User: The target is a glutaredoxin-related protein from Bacilli.

Target sequence: MSKHILYYSSLCPDTTPFVAELDKLDLEYEKVDITASMANLKEFLRLRDERQEFEERKKWGFVGVPCLVTKTGRCIFELSELNGTACGFVPIEP

Starting minibinder: NNPPLPQEPTDAETIRDYEYLEALNVRMLRNAGKSRAAVAEFIRDFRGLLREKLAEMRRRRAQ

Predicted complex (target, then binder):
């Protein structure tokens, strides 16, 4: 089965609270630091160019991290989608 | 005479987007203590990615 993948950068201040909430979910996930290597950055850019969820972020000059890509293919950007406070919250499958 | 679809970026939007990404990565590399040569290599490689992206977009528009 595929894994959950967190795309992040250590320069993104939102990463810390996002990971804190994500770790509460007791999920196995892979972390990909997009600033650690060109290979990681290319991987993220392929996703970012493929997924419609990034288009508004690109228009506003946002990189689009942190972003959890679930093993079922959802892109999750917001804390409220992790901690259950979003309208229409859908739990992440283990 | 086929303008980009509403959800497809223009060349200018793509250039601006990649400029933000370059600046983030350069700052990160410098903060990690990478050499001037390593930063220059990253910039060269990343600008190559931008050129490839723009070329692909232009080919799609010409079809």

All structures, and the effects of each sequence change, are inferred from computer predictions rather than measured.

The first step makes two replacements in the binder, Asp17→Ala and Met28→Leu. Classify their effect on binding as increased, decreased or unchanged.

Model: Decreased, by prediction. In the starting design, which is the baseline, Asp17 forms a salt bridge with the target's Arg48, and Met28 rests against the target's Leu11 and Thr35. Both sit in the binder's first helix. Alanine cannot keep the charge pair, and branched leucine may fit differently from methionine, so either could be responsible.

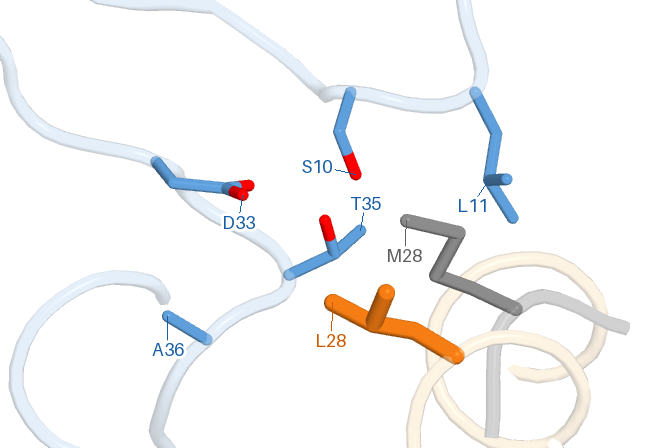
Met28→Leu, with the old side chain in gray, the new one in orange and target residues, including Leu11 and Thr35, in blue. Dashes in these pictures mark polar contacts in a single prediction; the text goes by what most predictions agree on, which may be fewer bonds.

User: Do Leu49→Gly and Lys53→Gly bring about stronger binding than the baseline's?

Model: No, predicted binding weakens sharply. On the binder's second helix, Leu49 lies against the target's Met38 and Lys42, while Lys53 pairs with the target's Asp49. Glycine removes both side chains and also tends to loosen a helix, so the loss may reflect poorer folding as well as missing contacts.

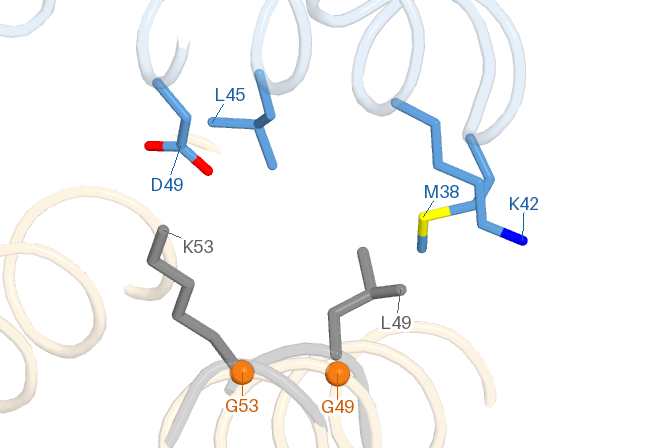
Leu49→Gly and Lys53→Gly, laid onto the baseline's pose beside the target's Met38, Lys42, Leu45 and Asp49.

User: What is the expected outcome of Lys53→Asn alone?

Model: Probably diminished binding. Asparagine is shorter than lysine and uncharged, so it cannot make the salt bridge to the target's Asp49. The variant has no dependable placement on the target, but the result suggests that this charge pair matters.

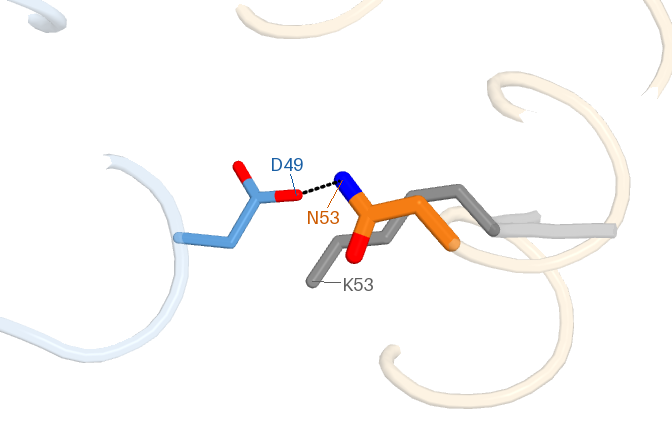
Lys53→Asn beside the target's Asp49.

User: Claim: the variant with Gln7→Tyr and Lys53→Asn is a better binder than the baseline. Agree or disagree?

Model: Disagree; it is predicted to bind worse. Gln7 sits in a binder loop and only grazes the target's Glu55. Lys53→Asn is already unfavorable alone, and a large aromatic ring in the loop apparently does not make up for the missing salt bridge.

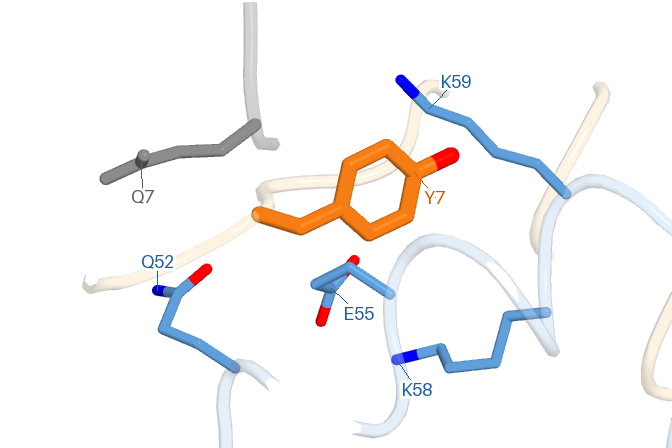
Gln7→Tyr, laid onto the baseline's pose near the target's Gln52, Glu55, Lys58 and Lys59.

User: Is Phe42→Arg harmful or helpful to the complex?

Model: Harmful, as modelled. Phe42, in the binder's second helix, nestles against the target's Met38 and Leu41. Those hydrophobic side chains probably suit an aromatic ring better than a charged group that prefers water. Where the arginine would sit is uncertain.

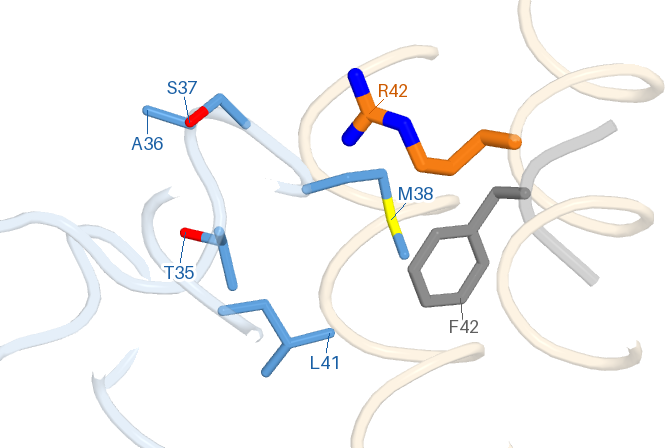
Phe42→Arg with the target's Thr35, Met38 and Leu41.

User: How would you classify Phe42→Leu with Lys53→Glu: is binding increased, decreased or unchanged?

Model: Greatly decreased, in the prediction. Leucine stays hydrophobic but offers less surface to the target's Met38 and Leu41. Glutamate puts a negative charge where lysine pairs with the target's Asp49, plausibly turning attraction into repulsion. This step does not separate the two effects.

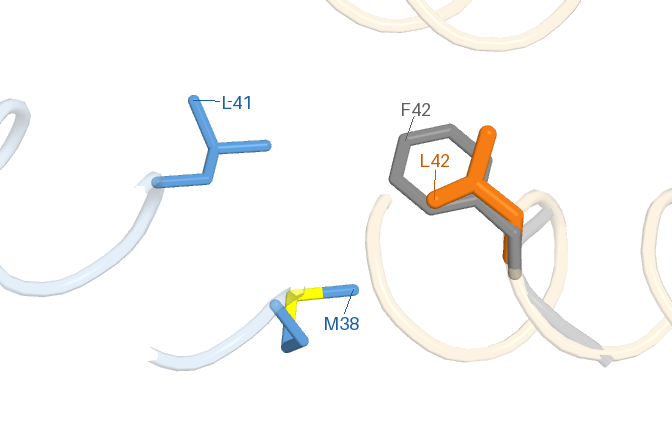
Phe42→Leu, laid onto the baseline's pose next to the target's Met38 and Leu41.

User: Does Asp17→Tyr give stronger binding than the baseline?

Model: No, binding is expected to weaken. Tyrosine is bulky and neutral, so it cannot reproduce the aspartate's salt bridge to the target's Arg48. Its own contacts are unresolved, but as a lone replacement it suggests that the small acidic side chain is useful here.

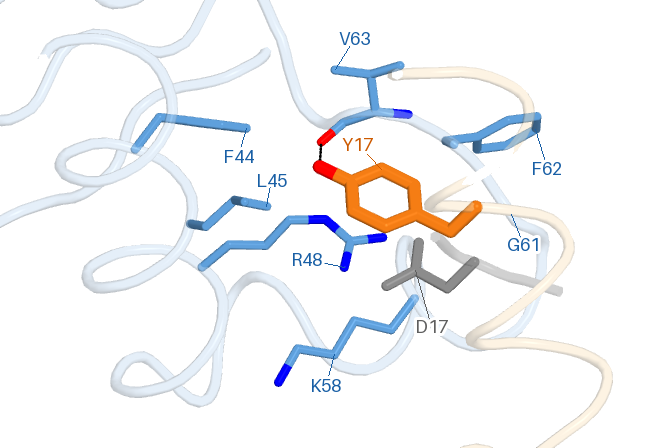
Asp17→Tyr among target residues including Leu45, Arg48 and Lys58.

User: What binding outcome is expected from Ala38→Thr?

Model: Probably unchanged binding. Neither alanine nor threonine at this position in the binder's second helix makes a lasting contact with the target, which may be why the added bulk and hydroxyl group matter little. The replacement is not kept, and the starting design remains the baseline.

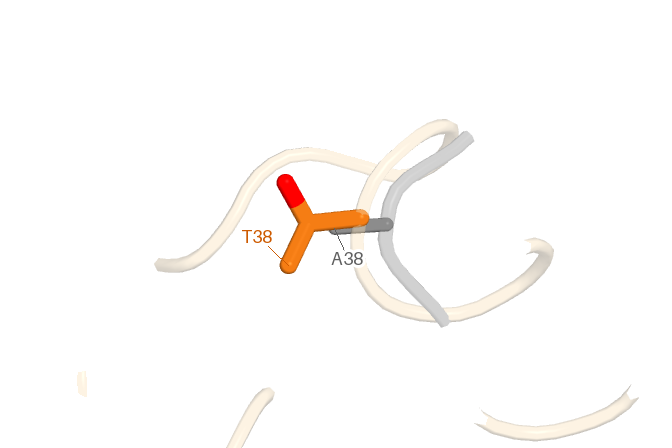
Ala38→Thr, with no target residue close enough to be drawn.

User: Claim: Asn25→Asp makes a better binder than the baseline. Agree or disagree?

Model: Disagree; predicted binding is far worse. Asn25, in the binder's first helix, only brushes the target's Ile34, Thr35 and Leu41, and such light contacts do not explain so large a drop. One possibility is that aspartate, though similar in shape, brings a charge that is costly to bury beside this mostly nonpolar patch.

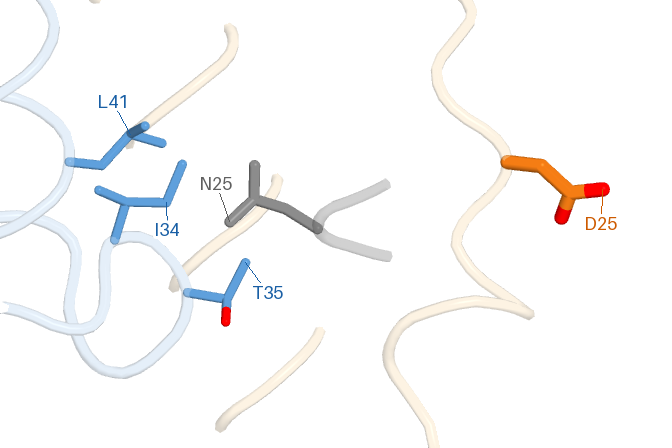
Asn25→Asp, laid onto the baseline's pose by the target's Ile34, Thr35 and Leu41.

User: Is Leu21→Met together with Leu49→Asp harmful or helpful?

Model: Harmful, the prediction indicates. Leu21 in the binder's first helix presses against the target's Arg48 and Val63, and methionine keeps its nonpolar character in a more flexible shape. Aspartate at position 49 gives up the hydrophobic surface that meets the target's Met38 and Lys42. That is the more drastic chemical change, but neither replacement is tested alone.

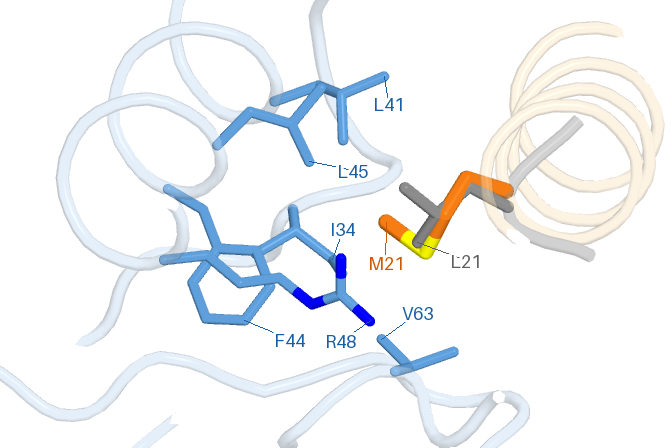
Leu21→Met with target residues including Leu41, Leu45, Arg48 and Val63.

User: Classify the effect of Phe42→Asp on binding as increased, decreased or unchanged.

Model: Decreased, as computed. A short acid is a poor substitute for the ring that covers the target's Met38 and Leu41. Since arginine also loses ground here, the likely problem is lost hydrophobic contact, whichever sign the new charge has.

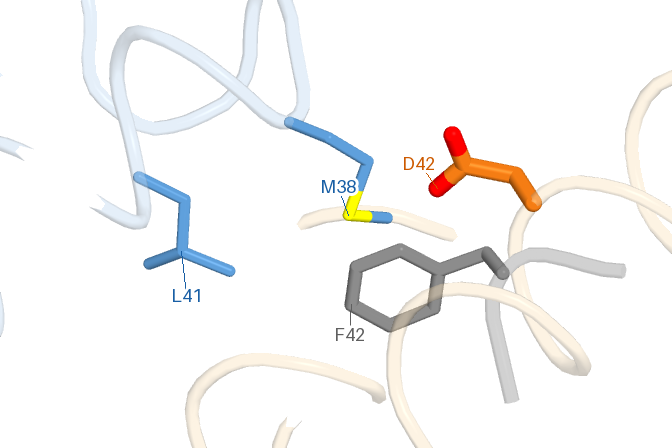
Phe42→Asp beside the target's Met38 and Leu41.

User: Does Leu24→Arg bring about stronger binding than the baseline's?

Model: Yes, much stronger binding is predicted, and this variant becomes the baseline. Leu24, in the binder's first helix, touches the target's Val63. Arginine keeps that contact, lies against the target's Gly61 and donates a hydrogen bond to its backbone. It probably suits the site because its long stem can do leucine's job while its tip reaches a polar partner.

Elsewhere, the binder's Tyr18 now meets the target's Leu45 and hydrogen-bonds to the target's Asp49. There are possible costs too: the binder's Met28 loses touch with the target's Leu11, and the binder's Asp17 comes near the like-charged Asp49 of the target.

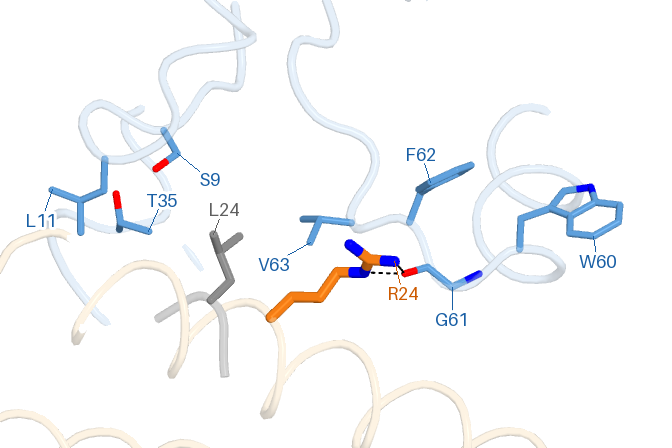
Leu24→Arg with target residues including Trp60, Gly61, Phe62 and Val63.

User: With Arg24 carried forward, what is the expected outcome of Asp17→Leu plus Ala23→Arg?

Model: Probably much diminished binding. In this baseline, Asp17 bridges to the target's Arg48 and leans on its Lys58, while Ala23 has no consistent partner. Leucine would relieve any repulsion from the target's Asp49, but it forfeits the salt bridge. That may be the greater cost, although the new arginine could also contribute.

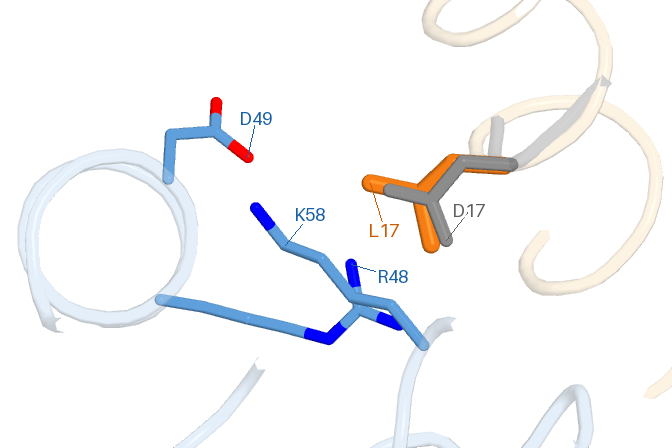
Asp17→Leu, laid onto the baseline's pose near the target's Arg48, Asp49 and Lys58.

User: Claim: Asp17→Leu with Leu21→Ala improves on the baseline. Agree or disagree?

Model: Disagree; modelled binding is far worse. Both original residues engage the target's Arg48, one through charge and the other through nonpolar contact, and Leu21 also reaches the target's Val63. Removing the acid and trimming its neighbor to a methyl group probably leaves this patch poorly held, though each replacement's share is unknown.

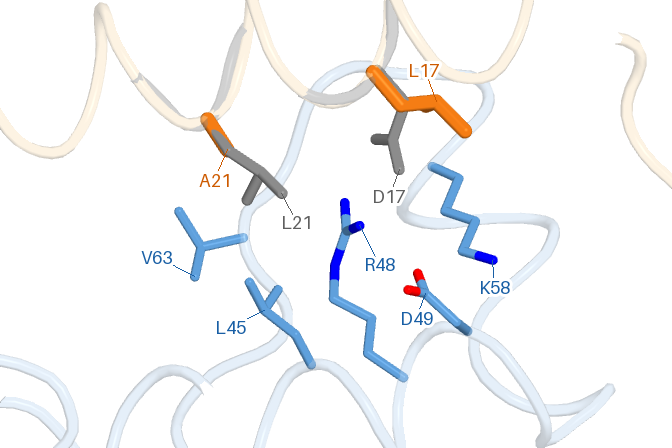
Asp17→Leu and Leu21→Ala, laid onto the baseline's pose with target residues including Arg48, Lys58 and Val63.

User: Is Asp17→Glu harmful or helpful to the complex?

Model: Very harmful, by prediction. Glutamate keeps the salt bridge to the target's Arg48, but no longer rests on its Lys58 or sits near its Asp49. The binder's Tyr18 loses its hydrogen bond to that Asp49, and the binder's Arg24 loses both its bond to the target's Gly61 and its contact with the target's Val63. The binder's Met28 regains the target's Leu11, evidently without compensating.

The extra methylene group may shift the first helix enough to spoil these other contacts. Charge alone does not seem sufficient at position 17.

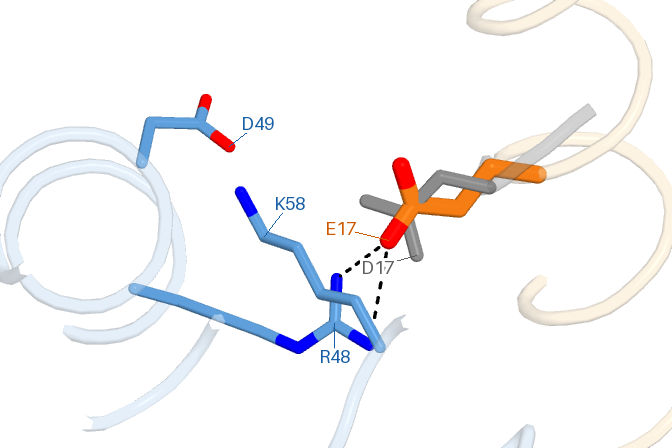
Asp17→Glu beside the target's Arg48, Asp49 and Lys58.

User: Classify binding after Arg16→Glu and Leu29→His as increased, decreased or unchanged.

Model: Predicted binding is strongly decreased. In the binder's first helix, Arg16 has no stable contact with the target, and Leu29 only skims the target's Leu11. The variant cannot be placed reliably, and the old contacts leave the loss unexplained.

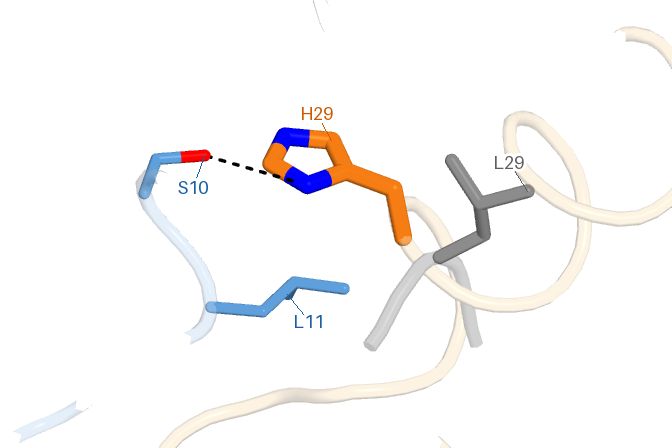
Leu29→His near the target's Ser10 and Leu11.

User: Do Gln7→Gly and Tyr20→Arg bring about stronger binding than the baseline's?

Model: Yes, stronger binding is predicted, and both replacements are kept. Tyr20, in the binder's first helix, lies against the target's Gly61. Arginine preserves that contact and adds hydrogen bonds to the backbone of the target's Lys59 and Trp60, while the binder's Phe46 loses contact with the target's Leu45. Loop position 7 makes no steady contact before or after, so Arg20 is the more plausible contributor, but no step isolates it.

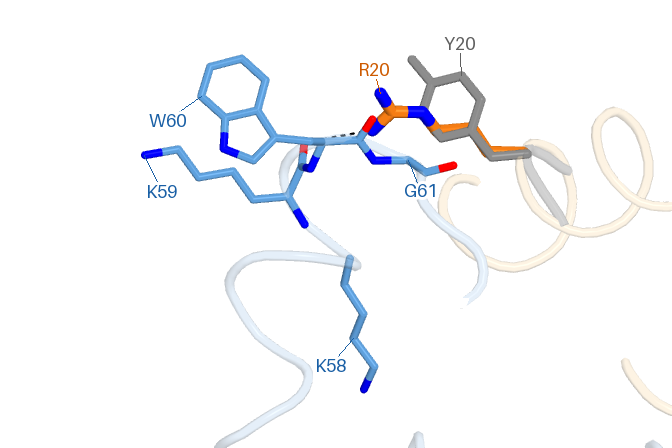
Tyr20→Arg with the target's Lys58, Lys59, Trp60 and Gly61.

User: Which design is best overall, and what does this target want from a binder?

Model: The best carries Gln7→Gly, Tyr20→Arg and Leu24→Arg. It is predicted to bind far better than the starting design, with a confidently modelled interface.

Final sequence: NNPPLPGEPTDAETIRDYERLEARNVRMLRNAGKSRAAVAEFIRDFRGLLREKLAEMRRRRAQ

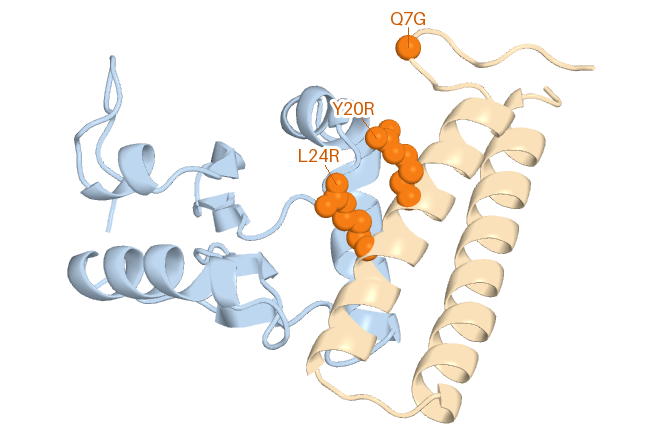
The whole final complex, with the target in pale blue, the binder in pale orange and the side chains that differ from the start as orange spheres.

The predictions favor long hydrogen-bond donors on the binder's first helix, facing the target's backbone from Lys59 to Gly61. Arginine at position 24 has the clearest support, and arginine at 20 fits the same pattern.

They also favor a hydrophobic center. The binder's Leu21 meets the target's Arg48 and Val63, and the binder's Phe42, Phe46 and Leu49 together cover the target's Met38, Leu41 and Lys42.

Around that center, they favor matched polar partners: a short acid at binder position 17 for the target's Arg48, and lysine at 53 for the target's Asp49. In the final model, the binder's Tyr18 also hydrogen-bonds to that Asp49 and its Glu52 pairs with the target's Lys42, though neither position is varied.

The predictions argue against a charge at binder position 42, aspartate at 25, giving up Lys53, or replacing Asp17, even with glutamate. On the less direct evidence of paired replacements, they also disfavor trading the binder's Leu21 or Leu49 for small side chains.